Q: How can a small helical binder grip a surface that mixes greasy side chains with carboxylates and exposed loop backbone? That is the problem at this site on bacterial ketosteroid isomerase.

The target is: MHNDLQLIKDLYAAAEGKTLDVEKFVSFFAEDAYVRNVPAEVEFRGADIATVASSMATAFPDVHRELFSTYVTDGVVIVELAIRGTHKGDLVTPTGIIPPTGKTIDVPCCDVFHIEDGKVVSFHCYNAASIMQQQLSRPD

The starting minibinder, 67 residues long, is: GKKMTFEEAEKRREELLKEYKEAVKKLLEAFGGEESEEFLKLKLALTAEYIEQVKALFREYIKERKQ

Computed backbone of the complex, before any changes:
């Protein structure tokens, strides 16, 4: 449905660092929905989804998602995008916390959303983690 | 009662982070400043604890908004 596209655009807007609305972001998901960071092999279920948006905005207060292409079919929305921002806050990883580097990121990503009854039931994030790591690790 | 604001939740998260950083610092001192395999294993446990504390904090924040 064409409303699925607007739902996803509104979801991304709620996750923008400068206008972050964690409560609104969570509201787009079904109660038992999950977000999967695919290259990191971690999932966030239910209320834990709040930390997806809050952690990203903590590390990158200016985080912005630039949407390039969107494909919509039968309860599935696929978005090709870049995740952009400046590493100004602590970045939480499973192995520790990376203190701010001041470096900019511009990370290619493909997001796949499954939608049922006007709510996201699953969100798979195929972010280019190796590119992000290279960007944060570059010599000055 | 009074609902926790997003700003108050973030202040509490900053306190949890400070506690985590101090715990890691004390752990490293106990290992003589050496990031041995055993130190890194124990640091993983401290990191997992912090992550769970933050999840619990935001679960409470979200729950209050639904009431």
């Amino acid at each position: 449905m064409h409303n699925d596209l607007q739902l996803i655009k509104d979801l991304y807007a709620a996750a923008e660092g400068k206008t972050l609305d964690v409560e609104k972001f969570v509201s787009f998901f079904a109660e038992d929905a999950y977000v999967r960071n695919v290259p990191a092999e971690v999932e966030f279920r239910g209320a834990d989804i709040a930390t997806v948006a809050s952690s990203m905005a903590t590390a990158f207060p200016d985080v912005h998602r630039e949407l390039f292409s969107t494909y919509v079919t039968d309860g599935v929305v696929i978005v090709e995008l870049a995740i952009r921002g400046t590493h100004k806050g602590d970045l939480v990883t499973p192995t520790g916390i990376i203190p701010p580097t001041g470096k900019t990121i511009d990370v290619p990503c493909c997001d796949v959303f499954h939608i049922e009854d006007g709510k996201v039931v699953s969100f798979h994030c195929y972010n280019a983690a190796s590119i992000m790591q290279q960007q944060l690790s570059r010599p000055d | 009662g009074k609902k926790m604001t997003f700003e108050e939740a973030e202040k509490r998260r900053e306190e949890l982070l400070k506690e985590y950083k101090e715990a890691v610092k004390k752990l490293l001192e106990a290992f003589g400043g050496e990031e041995s395999e055993e130190f890194l294993k124990l640091k993983l446990a401290l990191t997992a604890e912090y992550i769970e504390q933050v999840k619990a904090l935001f679960r409470e924040y979200i729950k209050e908004r639904k009431q």

A: It has to cover nonpolar patches without burying polar groups unpartnered. Every structure and binding effect discussed here is computed, not measured. Each mutant is compared with the template, the best design so far.

Q: What happens with Phe6Leu + Arg65Gln?

A: Binder Phe6 rests on target Leu20 and Val22, and binder Arg65 forms a salt bridge with target Glu23. Predicted affinity decreases. Both replacements keep their neighbours, and binder Tyr61 reaches Val22, but the salt bridge disappears. Losing that charge or the aromatic ring may be responsible.

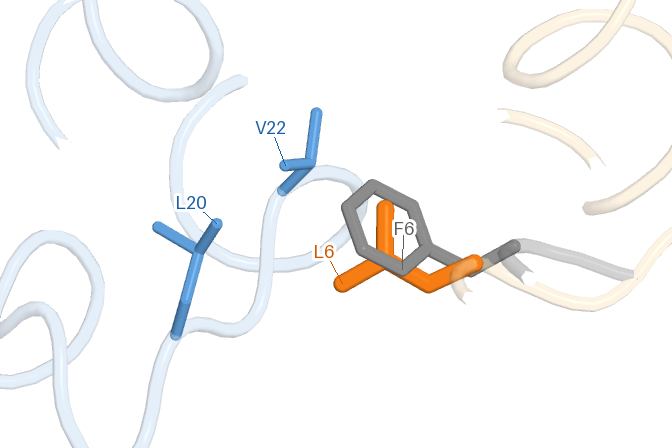
Phe6Leu beside target Leu20 and Val22, with the old side chain gray, the new one orange and target residues blue. Throughout, dashed lines are the polar contacts of just the one model drawn; the text follows the consensus of the predictions, so the two can differ.

Q: And Glu10Thr + Leu17His?

A: Glu10 only grazes target Thr58, while Leu17 lies against target Asp90 and Ile97. The predicted effect is strongly negative. No reliable pose emerges, though polar histidine may be a poor partner for isoleucine.

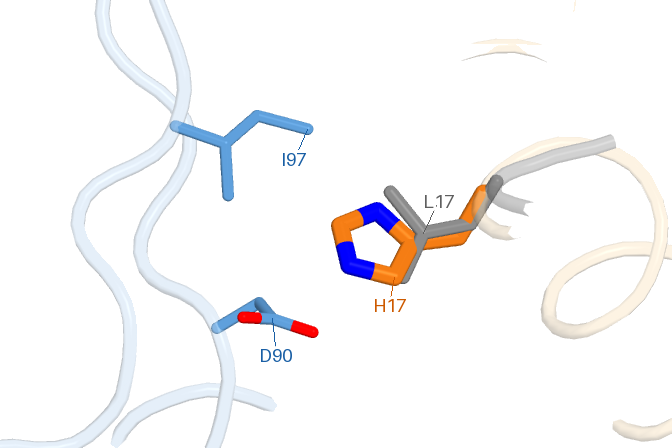
Leu17His overlaid on the template's pose, near target Asp90 and Ile97.

Q: What about Lys2Arg + Lys55Pro?

A: Lys2, in a loop, has no lasting target contact; Lys55, in the second helix, touches target Phe44 and Asp48. Predicted affinity decreases sharply. The binder cannot be placed with confidence, plausibly because proline lacks the backbone NH that a helix needs.

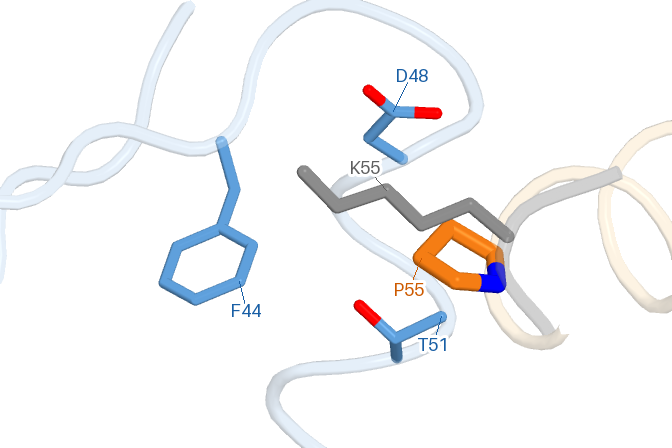
Lys55Pro overlaid on the template's pose, near target Phe44, Asp48 and Thr51.

Q: How does Arg59Pro + Ile62Glu fare?

A: Arg59 touches target Ala47 and pairs with target Asp48, while Ile62 covers target Val26 and Ala50. This mutant has a large negative predicted effect, and its pose is uncertain. Proline removes the charge and may distort the helix, while glutamate would face a nonpolar patch.

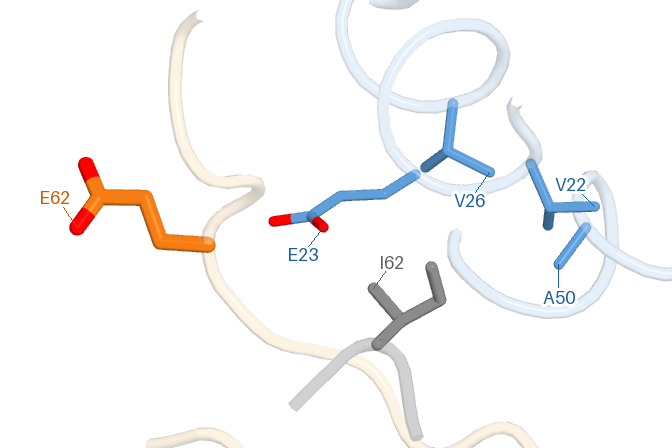
Ile62Glu overlaid on the template's pose, near target Glu23, Val26 and Ala50.

Q: What does Leu44Thr + Ile62Leu do?

A: Leu44 meets target Thr95, and Ile62 still sits on target Val26 and Ala50. Predicted affinity increases greatly, making this the template. Binder Thr44 keeps the Thr95 contact, binder Thr47 joins it, and Leu62 covers target Val26 and Ala47. Threonine may suit the partly polar loop, and leucine's branching may fit its patch better, but their contributions cannot be separated.

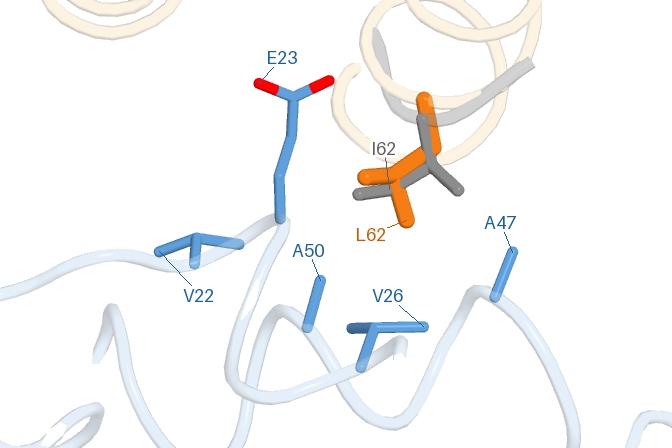
Ile62Leu among target Val26, Ala47 and Ala50.

Q: And Val54Thr + Arg59Tyr?

A: Val54 brushes target Thr51; Arg59 contacts target Ala47 and Asp48. The predicted effect is strongly negative, with no dependable pose. Tyrosine cannot replace the salt bridge to Asp48, which is one likely cause.

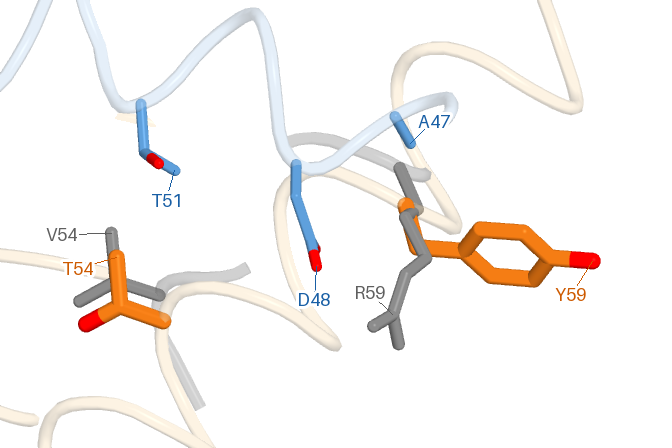
Val54Thr + Arg59Tyr with target Ala47, Asp48 and Thr51.

Q: What comes of Phe58Ile + Leu62Ile?

A: Phe58 spans target Ala50, Thr51 and Ser54, and Leu62 covers target Val26 and Ala47. Predicted affinity decreases. Ile58 misses Ser54, and Ile62 trades Val26 for Ala50. Binder Thr44 also loses target Thr95, and binder Lys55 loses target Phe44. Side chains that branch close to the backbone may seat this helix less well.

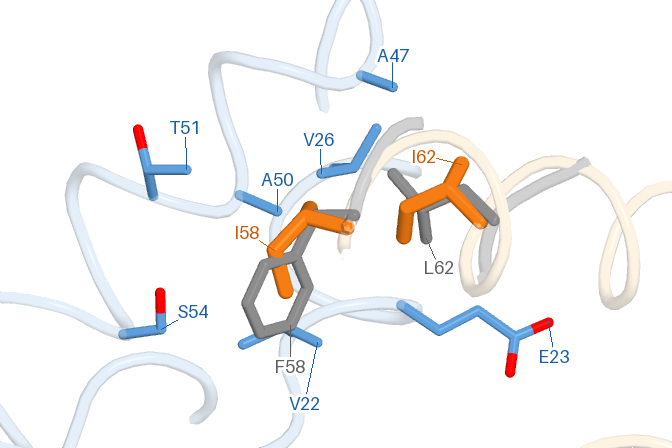
Phe58Ile + Leu62Ile facing target Val26, Ala47, Ala50, Thr51 and Ser54.

Q: How about Thr47Val + Val54Leu?

A: Thr47 lies against target Thr95 and Gly96, while Val54 scarcely reaches target Thr51. There is a large decrease in predicted affinity, and the placement is unresolved. Valine nearly matches threonine in shape, so the hydroxyl may matter, or the larger leucine may crowd the interface.

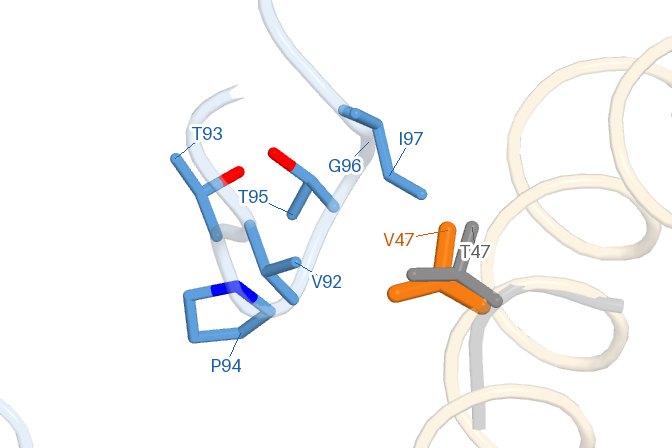
Thr47Val beside the target stretch from Val92 to Ile97.

Q: What does Phe6Leu + Arg65Gln do on the current template?

A: Here Phe6 touches target Val22, and Arg65 touches target Glu23 without a salt bridge. The predicted effect is again negative. Both contacts persist, while binder Phe58 gains Val22 and binder Leu62 gains target Ala50, so the contacts do not explain the loss.

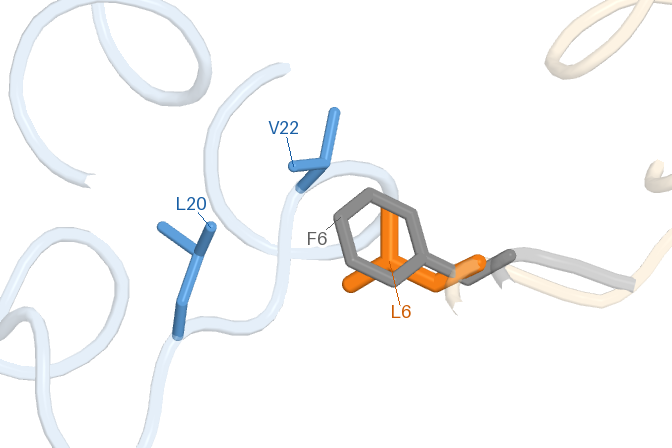
Phe6Leu next to target Leu20 and Val22.

Q: And Lys43Leu + Lys55Arg?

A: Lys43 skims target Thr95 and Gly96; Lys55 leans on target Phe44 and Asp48. Predicted affinity decreases steeply. Arg55 keeps both partners and Leu43 grazes Thr95, but binder Thr44 and Thr47 lose Thr95, and binder Phe58 loses target Ala50. Losses so widely spread suggest that the helix shifts.

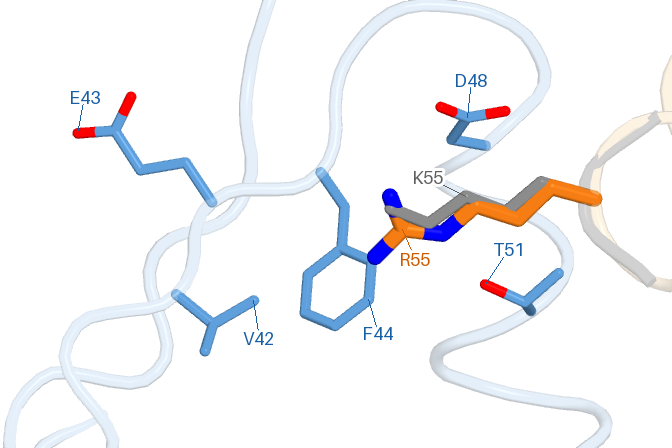
Lys55Arg near target Phe44, Asp48 and Thr51.

Q: What about Lys55Val + Phe58Ile?

A: Lys55 reaches target Phe44 and Asp48, and Phe58 covers target Ala50, Thr51 and Ser54. A strongly negative predicted effect follows. No convincing pose appears; shorter branched side chains may leave the middle of the interface underfilled.

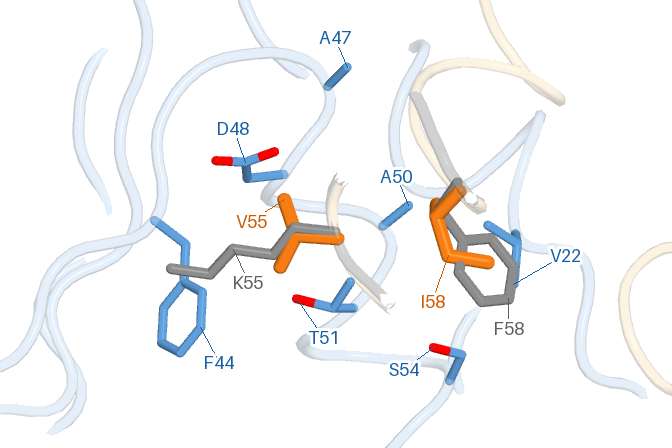
Lys55Val + Phe58Ile overlaid on the template's pose, near target Phe44, Asp48, Thr51 and Ser54.

Q: How does Lys43Arg + Arg65Gln turn out?

A: Lys43 is just within reach of target Thr95 and Gly96, and Arg65 rests on target Glu23. The predicted effect is positive, and this mutant becomes the template. Arg43 hydrogen-bonds to the Thr95 backbone, while Gln65 stays on Glu23. Arginine's long reach and multiple donors suit a backbone carbonyl, so that bond is the likelier explanation, although neither mutation appears alone.

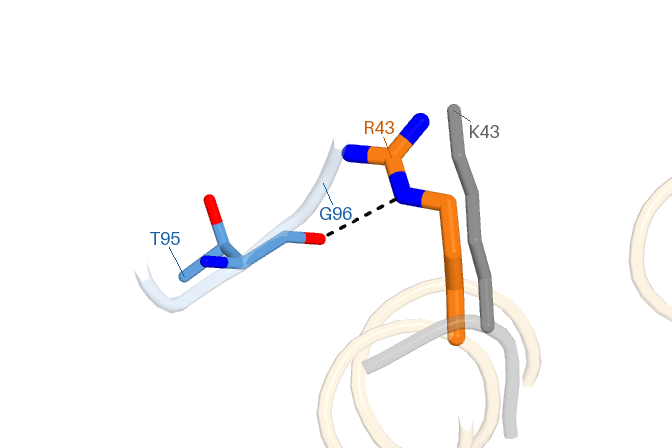
Lys43Arg beside target Thr95 and Gly96.

Q: What happens with Arg43Met + Arg59Lys?

A: Arg43 bonds to the backbone of target Thr95, and Arg59 touches target Ala47 while pairing with target Asp48. Predicted affinity decreases greatly, and no pose is trustworthy. Methionine cannot donate the hydrogen bond, and lysine, despite its charge, may not reproduce arginine's geometry against a carboxylate.

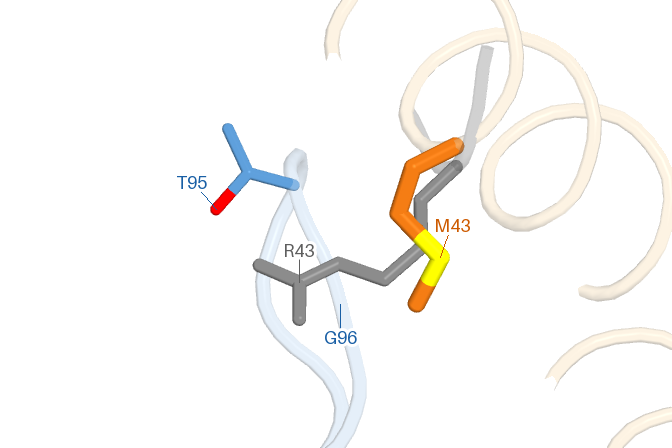
Arg43Met overlaid on the template's pose, near target Thr95 and Gly96.

Q: And Thr44Ser + Thr47Gln?

A: Thr44 touches target Thr95, and Thr47 nestles against target Pro94, Thr95 and Gly96. The predicted effect is negative and large. The binder's position is uncertain, but serine gives up a methyl group, and glutamine may be too long for so close an approach.

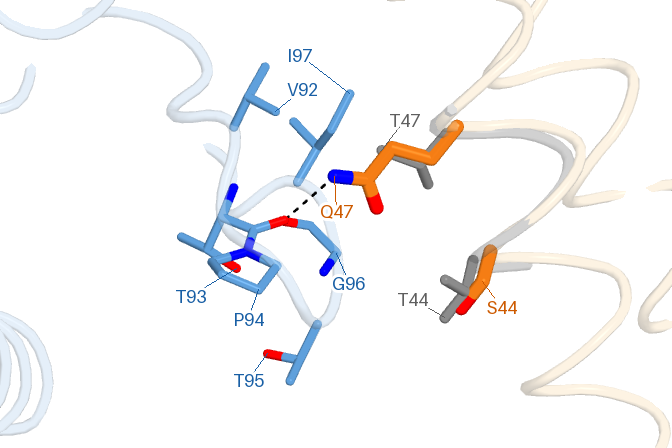
Thr44Ser + Thr47Gln along the target stretch from Val92 to Ile97.

Q: What does Arg43Thr + Thr44Tyr do?

A: Both original residues engage target Thr95, Arg43 by hydrogen bonding and Thr44 by packing. Predicted affinity decreases sharply. Tyr44 covers target Pro94 and Thr95, but Thr43 has no stable partner and binder Thr47 loses Thr95. The ring's added surface apparently fails to make up for these losses.

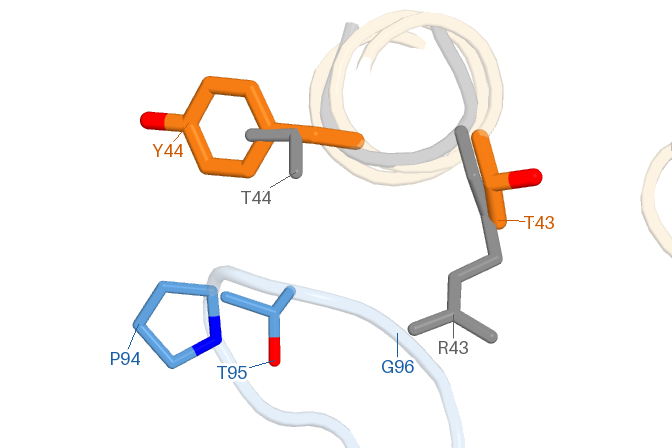
Arg43Thr + Thr44Tyr with target Pro94, Thr95 and Gly96.

Q: How about Tyr20Trp + Lys21Tyr?

A: On the binder's first helix, Tyr20 touches target Ile97 and Lys21 forms a salt bridge with target Asp90. Predicted affinity increases, so both mutations enter the template. Trp20 covers target Gly96 as well as Ile97, Tyr21 lies against Asp90 and hydrogen-bonds to it, and binder Leu17 picks up Ile97. Larger aromatic surfaces may improve packing while leaving the carboxylate a polar partner.

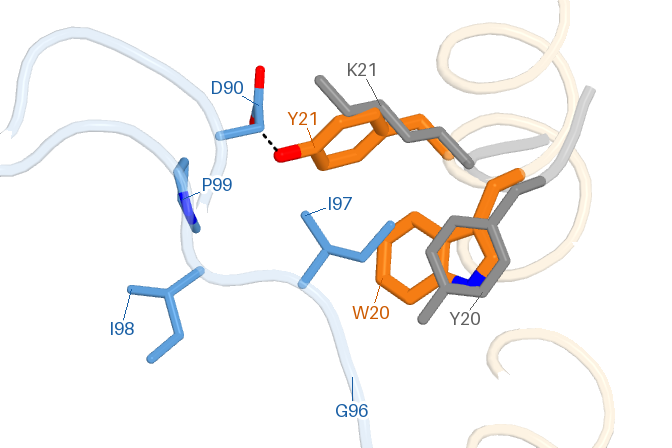
Tyr20Trp + Lys21Tyr near target Asp90, Gly96 and Ile97.

Q: And Glu10Met + Lys55His?

A: Glu10 brushes target Thr58, and Lys55 lies across target Phe44 and Asp48. The predicted effect is strongly negative. Met10 remains marginal. His55 keeps Asp48 and hydrogen-bonds to target Thr51 but leaves Phe44, while binder Tyr50 loses target Val92. The lost nonpolar packing probably outweighs the new bond.

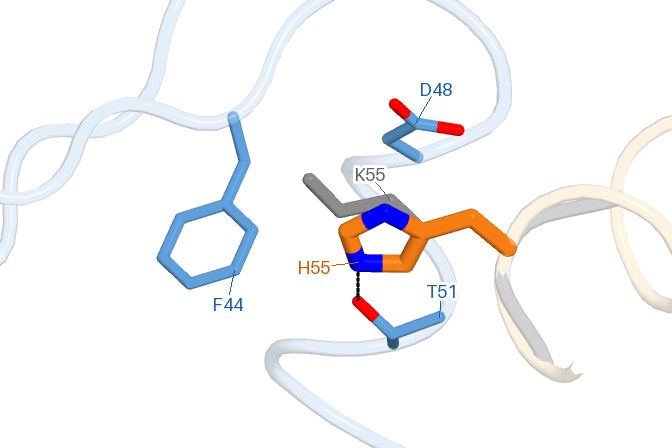
Lys55His with target Phe44, Asp48 and Thr51.

Q: Which design comes out best overall?

A: The one carrying Tyr20Trp + Lys21Tyr + Lys43Arg + Leu44Thr + Ile62Leu + Arg65Gln. Its predicted affinity is far above that of the start, and its interface is modelled with confidence.

Its sequence is: GKKMTFEEAEKRREELLKEWYEAVKKLLEAFGGEESEEFLKLRTALTAEYIEQVKALFREYLKEQKQ

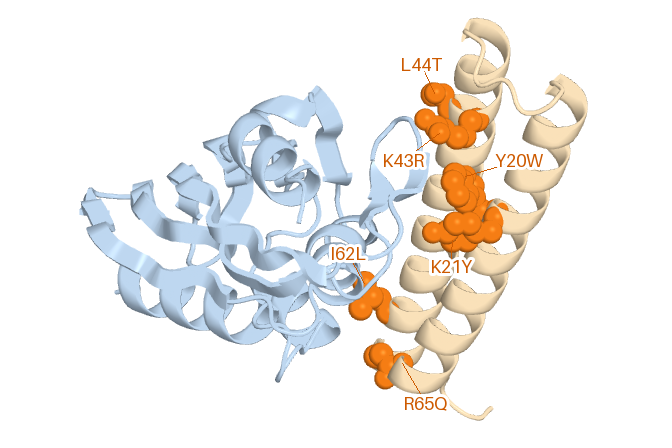
The whole final complex, with the target pale blue, the binder pale orange and side chains that differ from the start as orange spheres.

Q: What does this target want from a binder?

A: Because the mutations come in pairs, preferences at single positions are inferences. Around the target stretch from Asp90 to Ile97, the predictions favor nonpolar cover from binder Leu17, Trp20, Tyr50 and Ile51, hydrogen-bond donors in binder Tyr21 and Arg43, and compact threonines at binder positions 44 and 47.

Elsewhere they favor a long, slender Lys55 across target Phe44 and Asp48, with binder Arg59 pairing with that aspartate. The binder's aromatic Phe58 covers target Ala50, Thr51 and Ser54, its Phe6 covers target Leu20 and Val22, and its Leu62 meets target Val26. A neutral Gln65 appears sufficient beside target Glu23.

The predictions argue against proline in the binder's second helix, polar replacements at positions 17 and 62, smaller side chains at 6 and 58, and bulky ones at 44 and 47. Matching charge is no guarantee either: the mutants containing Lys55Arg and Arg59Lys both lose much predicted affinity, which suggests that side-chain shape matters too.